The surface that this minibinder covers on its target, a putative restriction endonuclease domain-containing protein from Nocardiopsaceae, is built around an exposed β-strand. Beside the strand lie a helix bearing both acidic and leucine side chains, a proline-rich loop and a tyrosine. The 93-residue binder lays a strand of its own along this edge and reaches the surrounding features with neighboring strands and loops.

The target sequence is: MSTPVSAAEHDLAALADHLDPPEGYRVEIIAANLVVSPTPVGPRIKIASRLQYALRDVLTPDLEIAQTATLVIPHTGERYVPDLVVLPETLLDEHIWKFPATQALLAVEITSPGNAETDRVKKPRGYALGEVPAYLLIDTEHGRWTLFEEPERGVYQRQTQVNTGAKLLLPHPFTGPVDTARIV

The starting binder is: MLERAVMVNEKGEPEVLMERSEGGFSRKAFKPPRMTEDGELEIVVPLDEKGRLKLLLIVPKLEPGEVIELRLNENNILAIAIMPKEEFEKLIQ

All structures and binding changes here come from a model's predictions, not from measurements. Each variant is made from the working design, meaning the best so far, and is compared with it.

At the outset, binder Leu78 and Ile80 form backbone hydrogen bonds with target Val36 and Leu34. Binder Leu47 and Leu53 cover target Pro22 and Tyr25, while binder Leu55 and Leu57 meet target Leu19 and Leu15. The binder's Glu63 and Glu66 lie against the target's Glu9 and His10, respectively.

The variant L17N+G23K+K61P+N76D is computed to be unfavorable. In the starting binder, strand residue Leu17 and loop residue Gly23 have no lasting contact with the target, loop residue Lys61 grazes target His10, and Asn76, on the pairing strand, rests on target Pro38. The variant cannot be placed reliably on the target, so its new contacts are unknown, and no single replacement can be blamed.

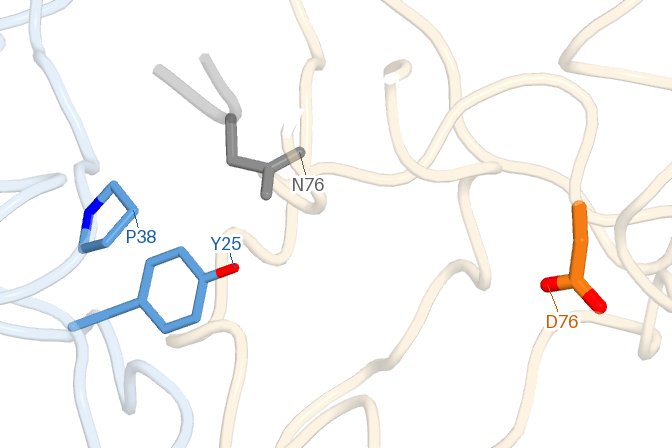
N76D is overlaid on the earlier pose near target Tyr25 and Pro38, with the old side chain gray, the new one orange and target residues blue. Throughout, dashed lines are the polar contacts of just the one model drawn; a bond that most other predictions lack is treated as absent in the text.

With G65Y, the modelled interaction gets weaker. Binder Gly65 sits in a loop and makes no steady target contact, and the tyrosine variant has no well-defined binding position. Glycine permits backbone angles that other residues resist, so the loop's shape may suffer, although the contacts offer no explanation. The starting binder stays in place.

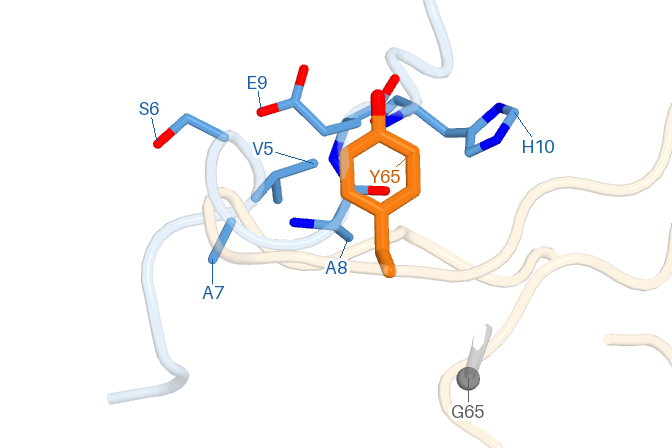
G65Y is overlaid on the earlier pose beside target residues Val5 through His10.

The replacement E63K is predicted to be highly advantageous. Binder Glu63, in the same loop, holds its negative charge close to target Glu9, whereas Lys63 forms a salt bridge with target Asp11. The gain plausibly comes from relieving repulsion at this acidic stretch, from adding an attraction, or from both. This variant becomes the working design.

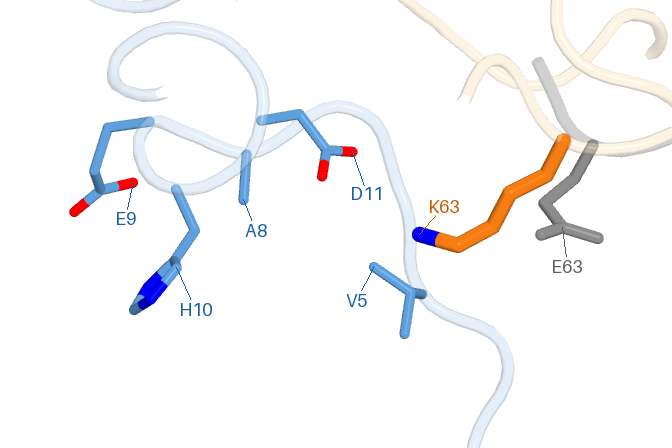
E63K is shown with target Glu9, His10 and Asp11.

Combining K54M+L55F+I77L+I80Q makes the modelled interaction much weaker. Before the change, binder Lys54 skims target Pro22 from a loop, and the adjacent strand residue Leu55 lies on target Leu19 and Pro21. On the pairing strand, binder Ile77 meets target Ser37 and Gly114, and binder Ile80 meets target Leu34. No dependable complex emerges afterward. A polar glutamine facing a leucine is one likely cost, but the replacements are not separated, and all are dropped.

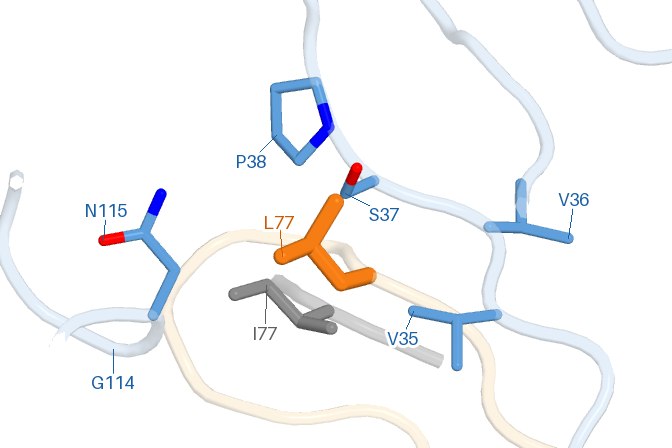
I77L is overlaid on the earlier pose near target Ser37, Pro38 and Gly114.

R71H is predicted to be damaging and is not kept. Binder Arg71, on the strand preceding the pairing strand, forms a hydrogen bond with target Asn33. His71 makes no persistent contact, which suggests that the shorter side chain cannot span the gap.

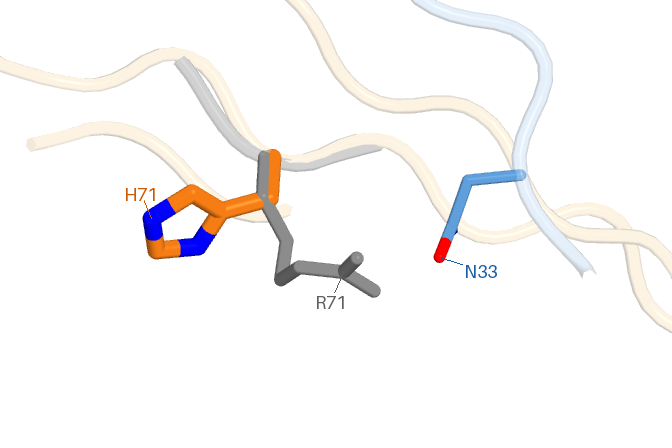
R71H is shown with target Asn33.

The replacement I80F is computed to be strongly unfavorable. Binder Ile80 engages target Leu34 through both backbone hydrogen bonding and side-chain packing, and with phenylalanine the model finds no convincing arrangement of the two proteins. Hydrophobic character alone thus seems insufficient: a broad, rigid ring may not fit where the compact isoleucine does. Isoleucine is retained.

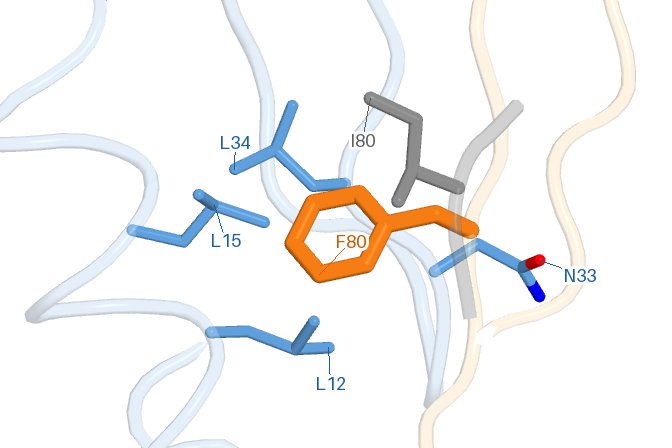
I80F is overlaid on the earlier pose among target Leu12, Leu15, Asn33 and Leu34.

For E66A+L78I, the modelled interaction gets much weaker, and the pair is discarded. Binder strand residue Glu66 lies near the like charge of target Asp11 in the working design, while Ala66 has no stable contact. Binder Ile78 preserves the backbone bonding and packing that Leu78 has with target Val36. These contacts do not account for the loss, and either replacement could be responsible.

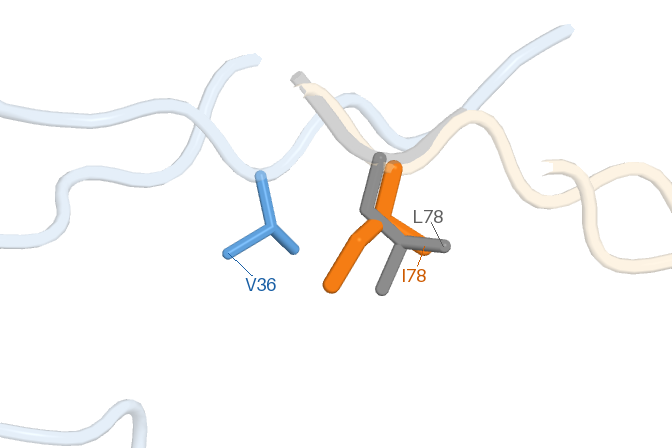
L78I is shown with target Val36.

The pair I77M+I80L is predicted to be severely damaging. The binder's isoleucines lie against target Ser37 and Gly114 at position 77 and target Leu34 at position 80, but the variant's placement is too uncertain to assign new contacts. Both replacements remain hydrophobic while giving up β-branching, a fork close to the backbone that favors extended strands. They may therefore loosen the pairing strand or spoil its fit, and neither is carried forward.

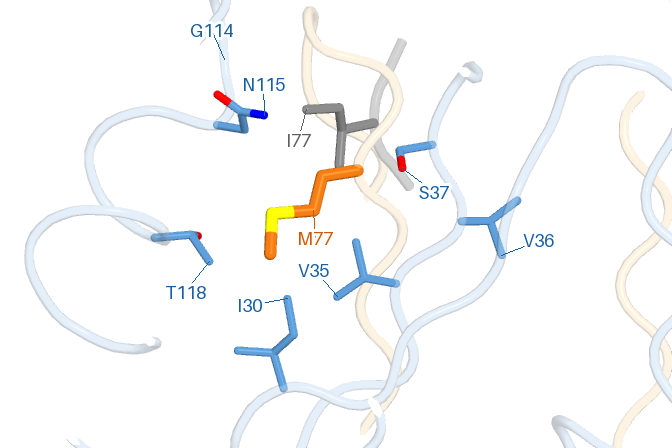
I77M is overlaid on the earlier pose near target Val35, Ser37 and Gly114.

With L2I+E66Q, the modelled interaction gets stronger. Binder position 2, in the first strand, has no steady target contact with either side chain. At binder position 66, a carboxylate close to target Asp11 becomes a neutral amide that touches it lightly. Removing repulsion while preserving length and polarity is a reasonable explanation, although L2I may also contribute. Both enter the working design.

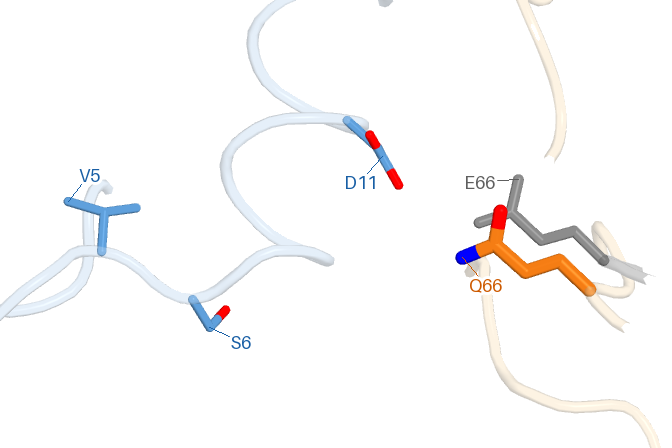
E66Q is shown with target Val5, Ser6 and Asp11.

On its own, N76D is computed to be highly unfavorable. Binder Asn76 and Asp76 both rest on target Pro38, so lost packing does not explain the result. Because the two side chains are almost the same shape, the likelier cause is chemical: aspartate brings a charge that is costly to shield from water, and it lacks the amide's hydrogen bond donor. Asparagine stays.

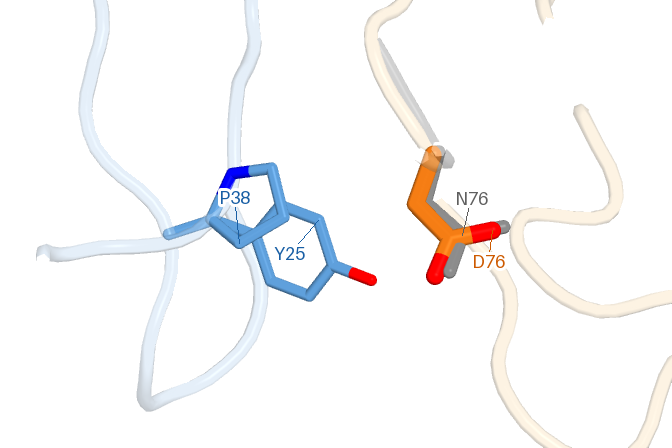
N76D is shown with target Tyr25 and Pro38.

A81S is predicted to be tolerated, with essentially no change. This residue of the binder's pairing strand only brushes target Ala32 and Asn33, whether it is alanine or serine. The site appears to have room for a hydroxyl without rewarding it, and the working design is unchanged.

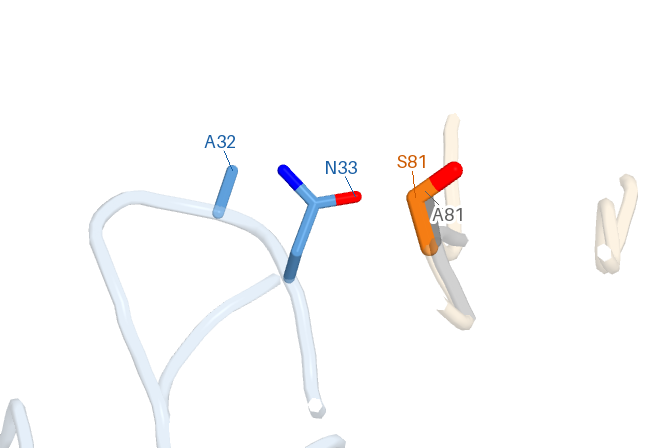
A81S is shown with target Ala32 and Asn33.

The replacement N75L leaves the modelled interaction about as strong as before. Binder Asn75, in the loop leading into the pairing strand, lies against target Gly114, while Leu75 lies against target Pro113. Elsewhere, binder Pro60 settles onto target Leu15. The rearranged contacts seem to be an even trade, and the leucine is not adopted.

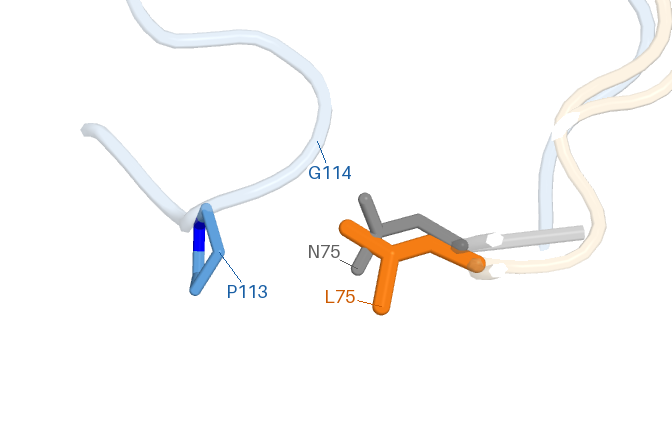
N75L is shown with target Pro113 and Gly114.

The variant R4F+L55K+P60I+A81S is computed to be favorable and becomes the working design. At the end of a binder strand, Ile60 packs against target Leu15, which Pro60 only grazes. Earlier in that strand, Lys55 gives up the hold of Leu55 on target Leu19 and Pro21 and merely skims target Pro22. Binder Ser81 adds a faint contact with target Leu12, and binder position 4 remains without a steady partner.

The surrounding interface also shifts. Binder Leu56 and Ile58 now cover target Leu19 and Leu15, and binder Leu53 gains a backbone hydrogen bond to target Tyr25, while binder Leu47 leaves target Pro22 and Tyr25. The benefit may come from reseating this strand over the target's leucines, but it cannot be assigned to one replacement.

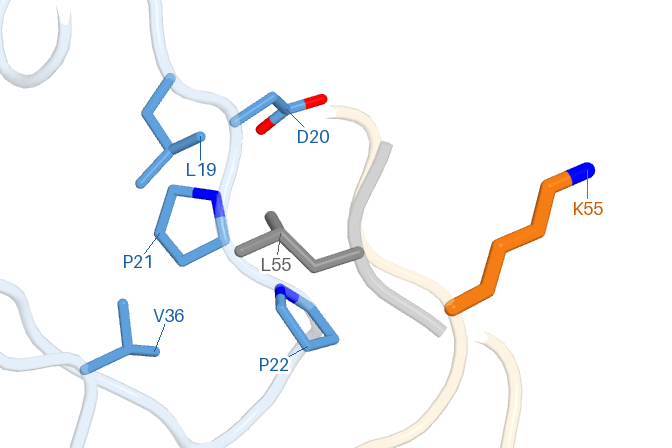
L55K is shown with target Leu19, Pro21 and Pro22.

R52Q+L53M+L56D+L57K is predicted to be damaging. In the binder loop, Gln52 loses the light touch of Arg52 on target Tyr25, and Met53 loses the packing of Leu53 on target Pro22 and Tyr25, along with its hydrogen bond. On the binder strand, Asp56 scarcely reaches target Pro22, whereas Leu56 covers both it and target Leu19. Binder position 57 stays marginal, and binder Asn76 slips off target Pro38. Uncovering the nonpolar patch probably contributes to the loss, and the variant is set aside.

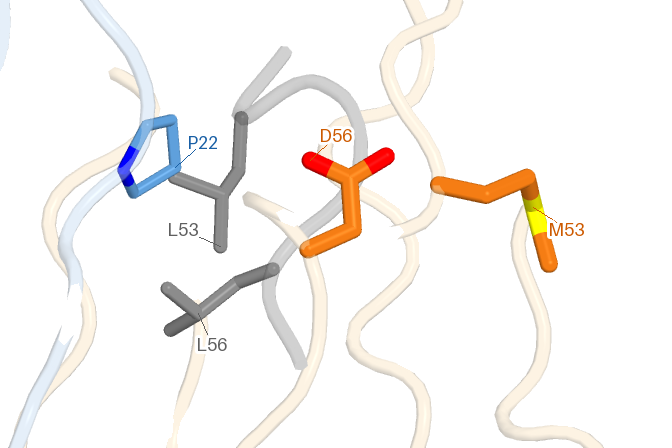
L53M and L56D are shown near target Pro22, with the old binder overlaid on the new pose.

The pair K63E+R71E is predicted to be tolerated, but brings no gain and is not kept. Binder Glu63 loses the salt bridge of Lys63 to target Asp11, and binder Glu71 loses what is by now only a slight contact of Arg71 with target Asn33. Given the earlier results at these positions, their importance appears to depend on context. With binder position 66 now neutral and the hydrophobic contacts rearranged, an acid at 63 may cost less, although the two replacements could also offset each other.

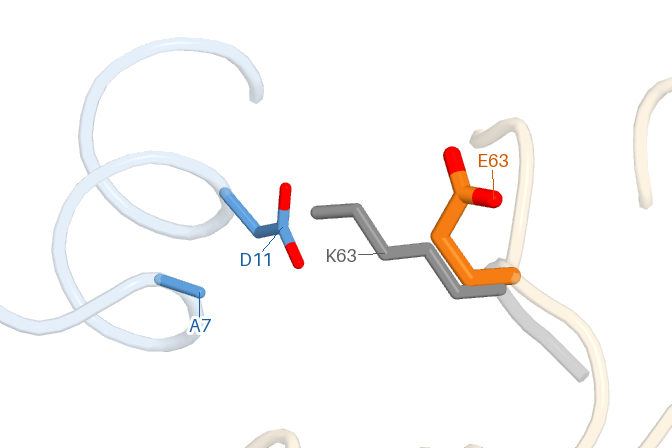
K63E is shown with target Ala7 and Asp11.

With L56M+I60R+I77V+I80T, the modelled interaction gets weaker. Binder Met56 keeps the contacts of Leu56 and adds target Pro21 and Val36, binder Val77 keeps those of Ile77, and binder Asn75 gains target Pro113. Binder Arg60 trades packing on target Leu15 for a salt bridge with target Asp11, while binder Thr80 retains backbone pairing but no longer packs against target Leu15 and Leu34. Binder Leu53 and Ile82 also release target Pro22 and Asp11, respectively. The new contacts apparently fail to repay the lost hydrophobic packing, and the variant is dropped.

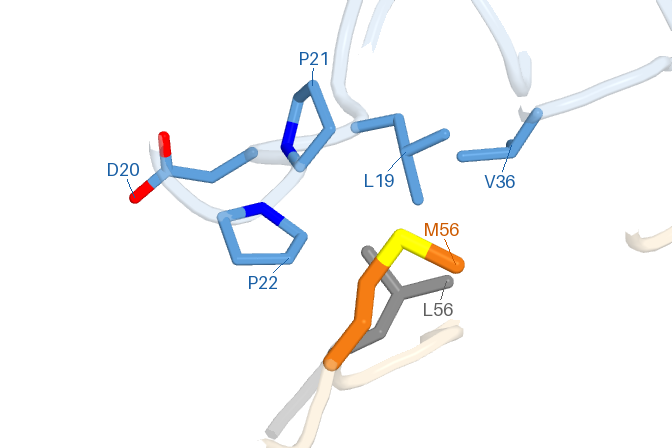
L56M is shown with target Leu19, Pro21, Pro22 and Val36.

The best design overall carries L2I+R4F+L55K+P60I+E63K+E66Q+A81S. Its modelled interaction is much stronger than that of the starting binder, and its interface is predicted with confidence.

Its sequence is: MIEFAVMVNEKGEPEVLMERSEGGFSRKAFKPPRMTEDGELEIVVPLDEKGRLKKLLIVIKLKPGQVIELRLNENNILAISIMPKEEFEKLIQ

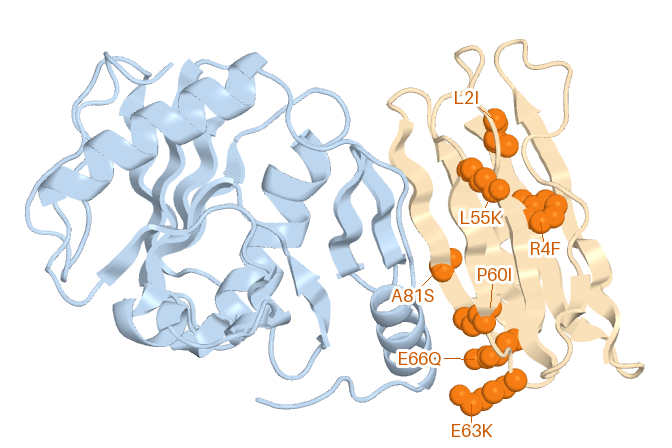
The final complex has the target in pale blue and the binder in pale orange, with side chains that differ from the start as orange spheres.

For this target, the predictions favor a binder strand whose positions 78 and 80 pair with the backbone of target Val36 and Leu34. Isoleucine is preferred at binder position 80: every variant that replaces it fares worse, though only phenylalanine is tested alone. Binder Ile77 and Leu78 are worth keeping on the less direct evidence of combined replacements. Binder position 76 favors a neutral amide over an acid, and in the final complex its asparagine lies against target Pro38 and hydrogen bonds to target Tyr25.

Beside the paired strands, the predictions favor aliphatic side chains at binder positions 53, 56, 58 and 60, covering target Tyr25, Pro22, Leu19 and Leu15. Near target Asp11, binder Lys63 supplies a salt bridge and binder Gln66 a hydrogen bond, although avoiding clustered negative charge may matter more than the bridge itself. The features to avoid are acids at both binder positions 63 and 66, aspartate at 76, an aromatic ring at 80, and charged or polar side chains in place of those that cover the target's leucines in the final complex.